The starting design is a nanobody (VHH) modelled against bS20, a protein of the bacterial small ribosomal subunit. It sits across two helical stretches of the target and the loop between them.

Target sequence: MPRHESAKKRMRQNEKRQKRNKSQKSRVRTKIKTLRSLDDKEEAEELLNDVKGDLDRLAAKGIIHENKAANRKSKLEKHVDALE

Starting design: EVQLVESGGGLVQPGGSLRLSCAASGFPFEFRGLSWVRQAPGKGLEWIGRINHRGKARYNPSLKSLVTISRDNSKNTLYLQMNSLRAEDTATYYCARGVDLGGGELHTKGAYWGQGTTVTVSS

Folding the sequences together gives this model.
Amino acid sequence: MPRHESAKKRMRQNEKRQKRNKSQKSRVRTKIKTLRSLDDKEEAEELLNDVKGDLDRLAAKGIIHENKAANRKSKLEKHVDALE
Amino acid sequence: EVQLVESGGGLVQPGGSLRLSCAASGFPFEFRGLSWVRQAPGKGLEWIGRINHRGKARYNPSLKSLVTISRDNSKNTLYLQMNSLRAEDTATYYCARGVDLGGGELHTKGAYWGQGTTVTVSS
């Protein structure tokens, strides 16, 4: 059984982890929004590579489901492919 | 509101060096590529180079030995270092977002520009 001080420490650590995960998701969301606003295919391809890695890492950490990561990668790839 | 503000221009002697800065705001700077472009008096726009969001730069081959582009994402600032300056480097220097060289043509559709900073290379 955790002591009072041990339980308190775990609560603080859980809160810190949750804030970090939210920040990581938010940063990736902004990157995706930026990617979808790009007109230049070369710049979009460069940022897409980062986004795909980010989505894989979020899925590996369990922050998002792997099916969600795969679906988003596929849609973004099609978006970038369609740029001239 | 997207803003790009250049600074650091002025008078410099031939052979001298100068570093220009471009302060950026109103967009996620760390995820965007940025360009330097110059315009000599009476001349058209000349692309100097572009730095991508990861910090890798591409340069106009005719200027590559004279210039270095860098960025500091913690300060939202783009830099242009110029060395061994010559009289023909006298120009107004602009930073820009959404400007790139493709197929030998400067693509500026939808671009955002700074006001420019003037560099004069003269004895």

Numbering is sequential along each chain and follows no antibody scheme. In the binder's CDR1, E30 forms a salt bridge with target R27, and F31 lies against target R27, T30, K31 and T34. Binder R32 rests on target T34 and L38 and pairs with E43, which also takes a hydrogen bond from the backbone of binder G33.

CDR2 faces an acidic helix. Binder R50 pairs with target E43 and E46, R54 with target D50, and R58 with target E42. Binder H53 sits against target E46, L47 and D50 and hydrogen-bonds to D50. In CDR3, D100 lies near the like charges of target D40 and E42.

All structures here are computed, as is every verdict on whether a mutation helps, harms or preserves binding; nothing is measured.

The first design carries R32E, and predicted binding is far weaker than at the start. The arginine lies along target T34 and L38 and forms a salt bridge with E43, whereas the glutamate variant has no reliable placement on the target. A shorter, negative side chain probably gives up packing and turns attraction to E43 into repulsion.

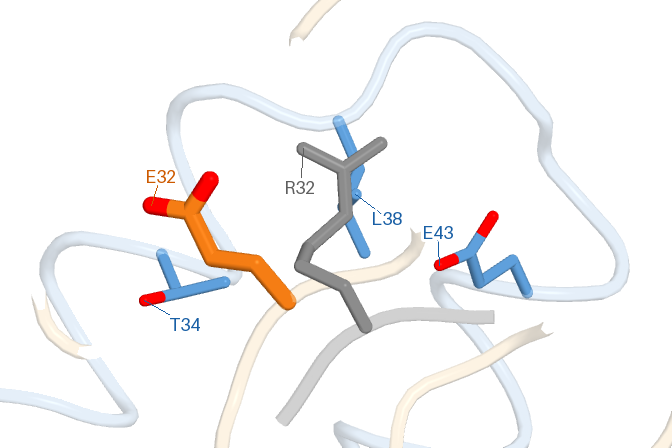
R32E beside target T34, L38 and E43, with the old side chain in gray, the new one in orange and target residues in blue. Dashes in these pictures mark polar contacts in a single prediction; some don't hold up in repeat predictions, and the text doesn't count them.

With P28T in CDR1, predicted binding is stronger. Proline only grazes target T30 and T34, and threonine grazes T30 alone, so the contacts do not explain the gain. This design becomes the current lead, and T28 is carried forward.

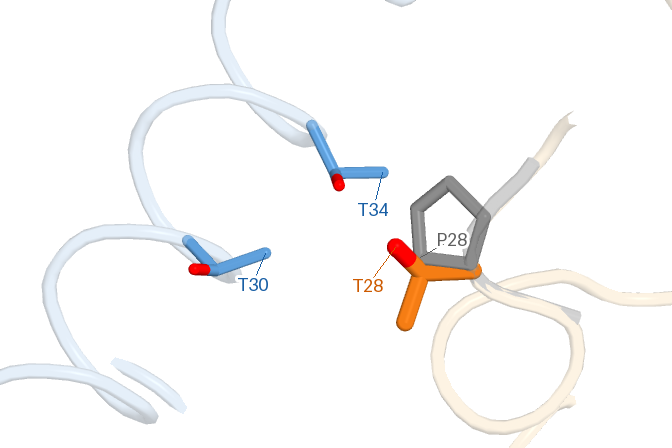
P28T with target T30 and T34.

N52I, in CDR2, makes predicted binding much weaker than in the current lead. The asparagine just brushes target E46, and with isoleucine the model settles on no dependable complex. A branched, nonpolar side chain may fit badly beside this charged surface, or disturb the loop that presents binder H53 and R54.

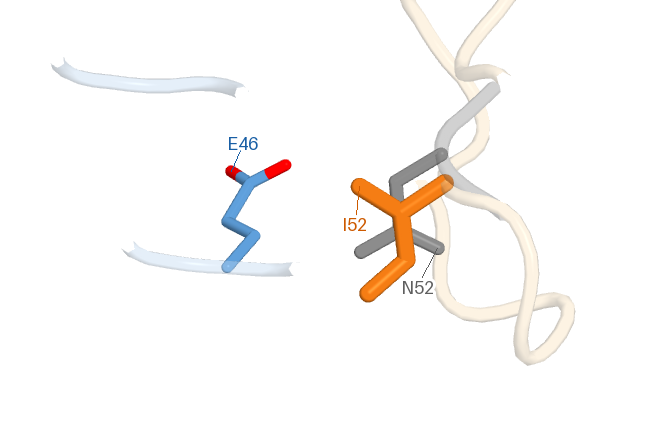
N52I with target E46.

Predicted binding is also far weaker for N52Q. Glutamine lies against target E46 and hydrogen-bonds to it, making more contact than asparagine does. The added bond does not account for the result, though making room for the longer side chain may shift its neighbours unfavorably.

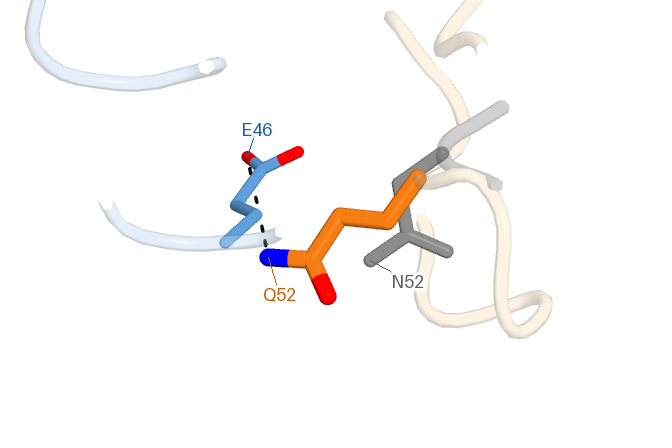
N52Q next to target E46.

N52D gives weaker predicted binding, by a smaller margin than the other two mutations here. Aspartate keeps roughly the shape of asparagine but replaces a light touch on target E46 with a nearby like charge. Together, the three variants suggest that this position suits a side chain that is small, polar and neutral. N52 stays.

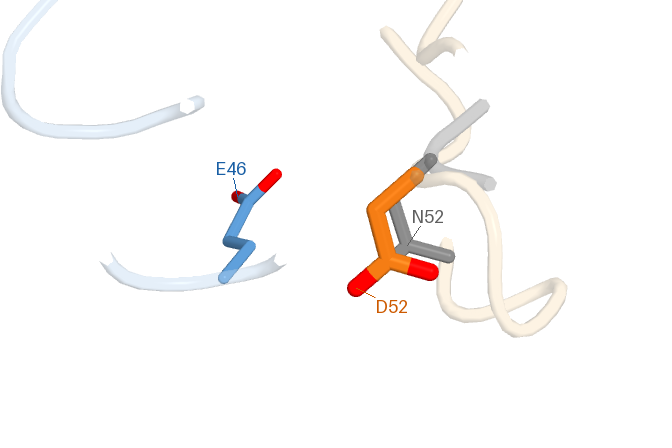
N52D alongside target E46.

Back in CDR1, R32Y leaves predicted binding far weaker. Arginine's contacts with target T34, L38 and E43 give way to an uncertain binding mode. Tyrosine offers a surface for packing but no positive charge, so both replacements at this position are consistent with a need for arginine's reach and its pairing with E43.

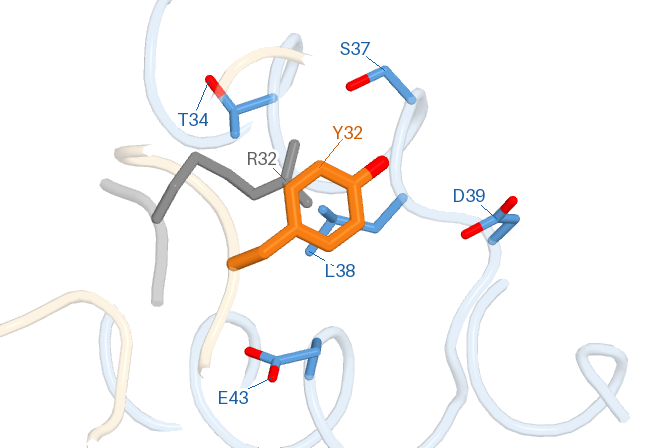
R32Y among target T34, S37, L38, D39 and E43.

The H53K design has much weaker predicted binding. Histidine fits against target E46, L47 and D50 and hydrogen-bonds to D50, while the lysine variant cannot be placed with confidence. A positive charge might seem suited to an acidic helix, but the compact ring probably supplies a fit that a flexible chain does not.

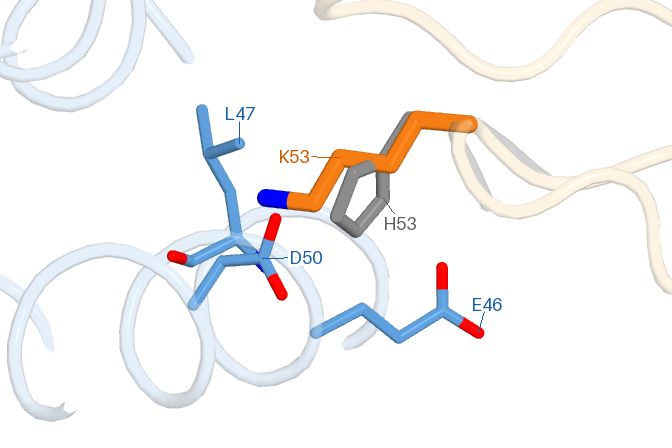
H53K laid onto the earlier design's pose, with target E46, L47 and D50.

For F31E, predicted binding is far weaker. In the current lead, the phenylalanine covers target T30, K31 and T34, and no convincing complex emerges for glutamate. Threonine methyl groups and the hydrocarbon stem of lysine can make a nonpolar patch on a polar helix, which is likely a poor place to bury a carboxylate.

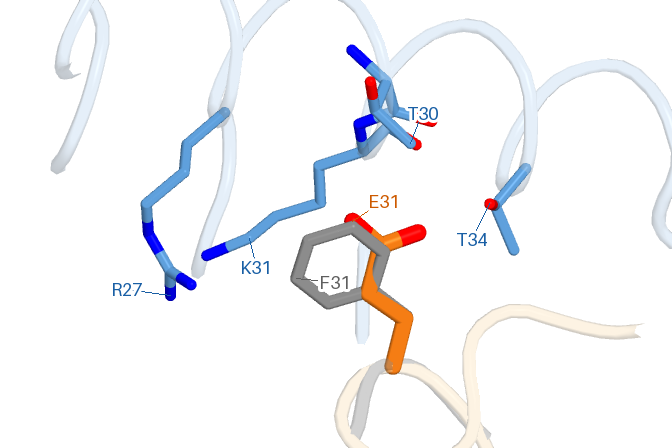
F31E superimposed on the earlier design's pose, with target R27, T30, K31 and T34.

R54W sharply weakens predicted binding. The arginine both leans on target D50 and forms a salt bridge with it, whereas tryptophan makes only a glancing contact with target E46. The lost charge pair is the likely cost, and the large ring finds little packing in return.

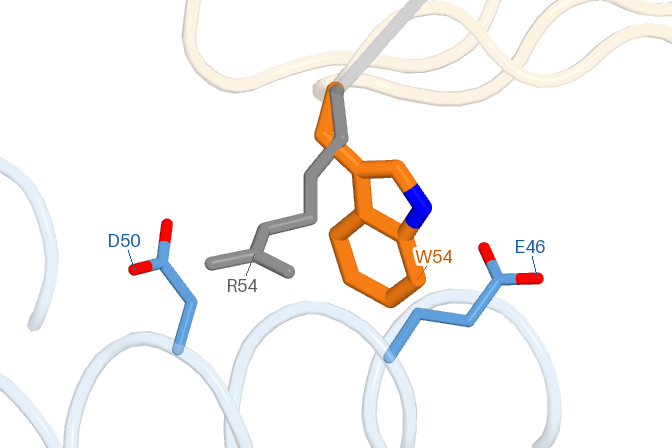
R54W with target E46 and D50.

With R58H, predicted binding is about the same. Although R58 pairs with target E42 in the starting model, it hardly reaches that residue in the current lead, and histidine has no consistent target contact. This arginine appears to be peripheral, unlike binder R32 and R54. The mutation is not carried forward.

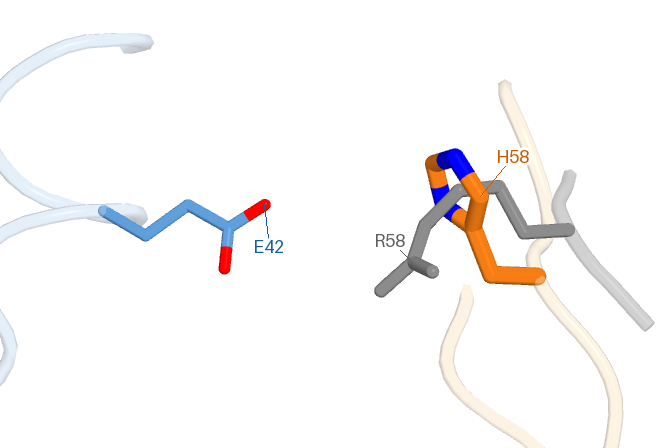
R58H near target E42.

K56G, also in CDR2, strengthens predicted binding. Neither lysine nor glycine keeps a contact with the target, and the hydrogen bond from binder H53 to target D50 drops out of this model, so the contacts offer no explanation. Glycine may let the loop adopt a more comfortable backbone shape. The current lead is now P28T+K56G.

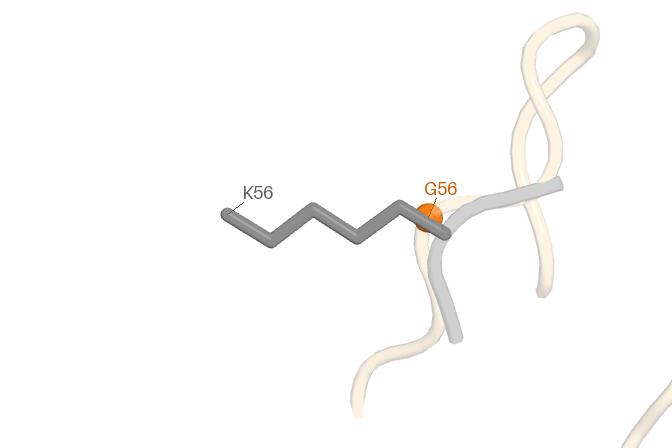
K56G, with no target residue close enough to be drawn.

On this background, F31Q gives far weaker predicted binding. The ring spans target R27, T30, K31 and T34, and the glutamine variant has no well-defined position on the target. Since glutamine is neutral, the earlier F31E result is unlikely to be a matter of charge alone.

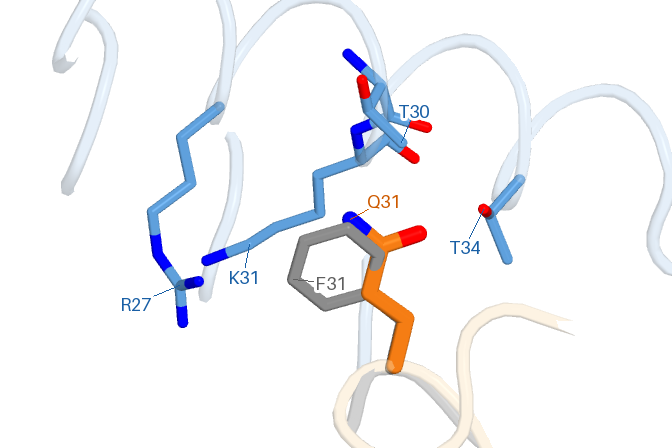
F31Q laid onto the earlier design's pose, with target R27, T30, K31 and T34.

Predicted binding is much weaker with F31S too. Serine is too small to cover the same stretch from target R27 to T34, and again the complex is uncertain. Charged, neutral and small polar replacements all fare poorly, which points to the loss of a broad nonpolar face as the shared cause. F31 is retained.

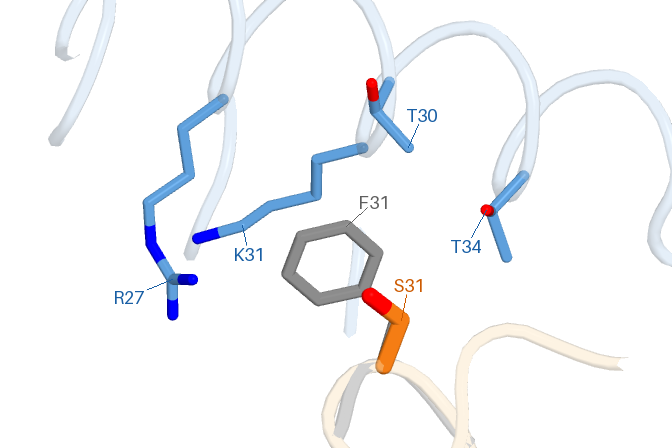
F31S overlaid on the earlier design's pose, with target R27, T30, K31 and T34.

In CDR3, G102K makes predicted binding stronger. Glycine has no lasting target contact, while lysine forms a salt bridge with D40 in the target's loop. Binder D100 also ceases to sit close to D40, and binder R58 loses the salt bridge with target E42 that it makes in the preceding lead. The new pair and the eased repulsion plausibly outweigh that loss. The current lead becomes P28T+K56G+G102K.

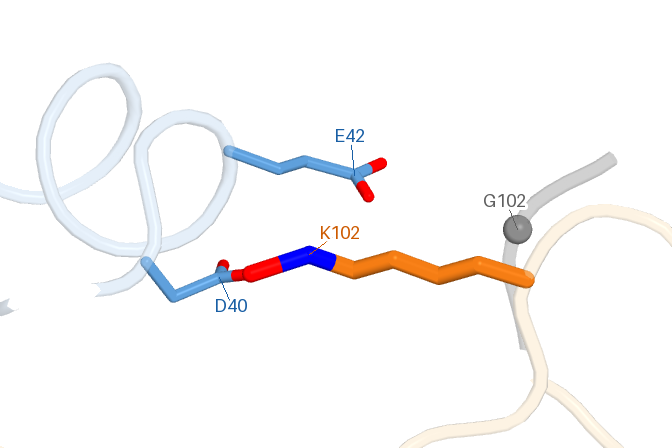
G102K with target D40 and E42.

The E30Q design shows far weaker predicted binding. Glutamate pairs with target R27, but glutamine, nearly the same size, holds no steady contact. Binder F31 also loses its packing against R27. The negative charge may therefore do two jobs, attracting the arginine and holding it where the neighbouring ring can rest on it.

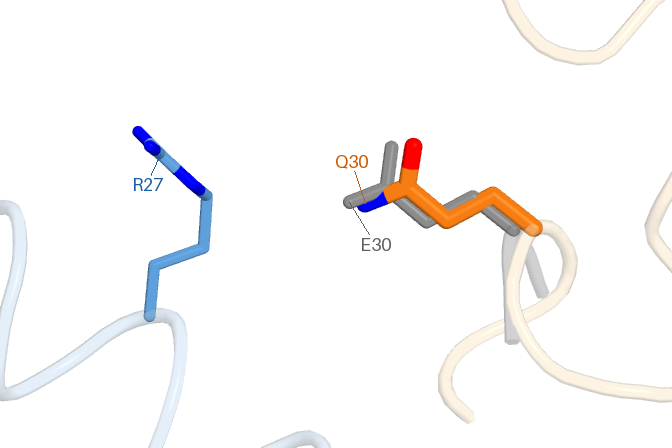
E30Q beside target R27.

T28P restores the starting residue, and predicted binding is essentially unchanged. Threonine skims target T30 and T34, while proline sits more closely against T30. The earlier advantage of threonine does not show on this background, and the contacts do not say why. The current lead keeps T28.

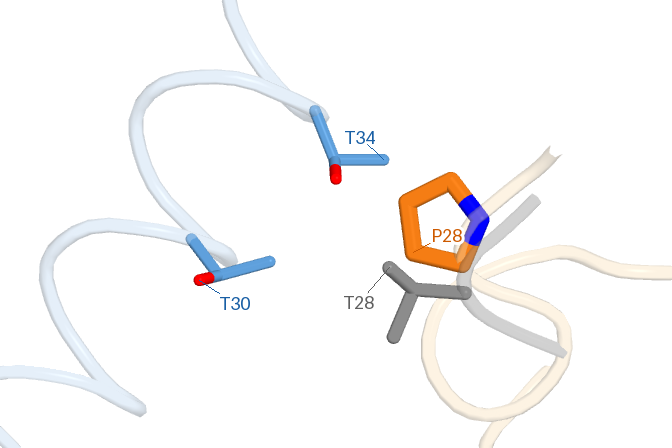
T28P with target T30 and T34.

With H53Y, predicted binding is much weaker. In the current lead, histidine lies against target E46, L47 and D50 and again has its hydrogen bond to D50. Tyrosine covers the same residues but hydrogen-bonds to the backbone of E46 instead. Taken with H53K, this suggests that histidine's size and geometry matter, and that neither a ring nor a positive charge is enough.

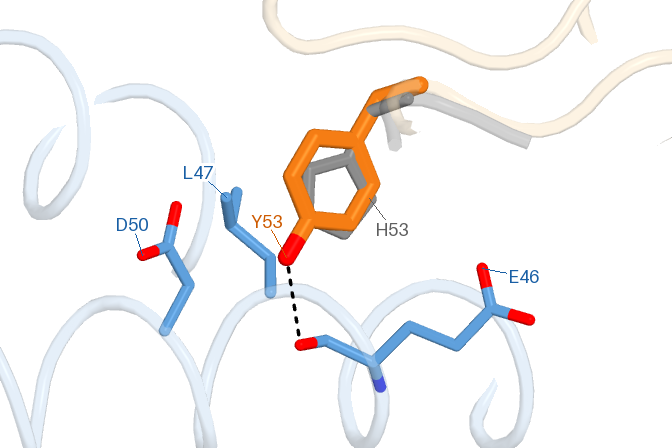
H53Y against target E46, L47 and D50.

The best design of the series is P28T+K56G+G102K. Its predicted binding is far stronger than that of the starting design, and its interface is modelled with moderate confidence.

Final design: EVQLVESGGGLVQPGGSLRLSCAASGFTFEFRGLSWVRQAPGKGLEWIGRINHRGGARYNPSLKSLVTISRDNSKNTLYLQMNSLRAEDTATYYCARGVDLKGGELHTKGAYWGQGTTVTVSS

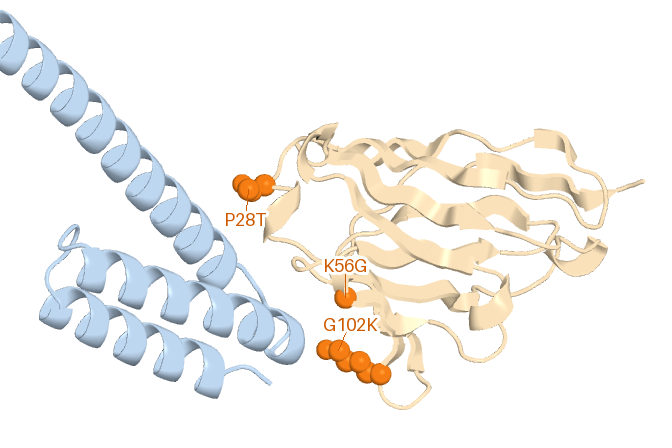
The whole final complex, with the target in pale blue, the binder in pale orange and the side chains that differ from the start as orange spheres.

The predictions favor a binder that matches this target's charges patch by patch. On the helix running through target R27 to T34, they favor an acid at binder position 30 for R27 and a broad nonpolar side chain, here phenylalanine, at 31. Toward the acidic helix, they favor arginine at binder 32 for target E43, arginine at 54 for target D50, histidine at 53 and a small, neutral asparagine at 52. Binder R50 and the G33 backbone also engage this helix in the model, though neither is varied. At the target's loop, lysine at binder 102 supplies a partner for D40.

Glycine is favored at binder 56 without any steady target contact, while position 58 tolerates histidine and position 28 accepts threonine or proline in the final background. The changes to avoid, by these predictions, are polar replacements for binder F31, removal or reversal of the charge at 30, 32 or 54, a bulkier or acidic residue at 52, and lysine or tyrosine at 53.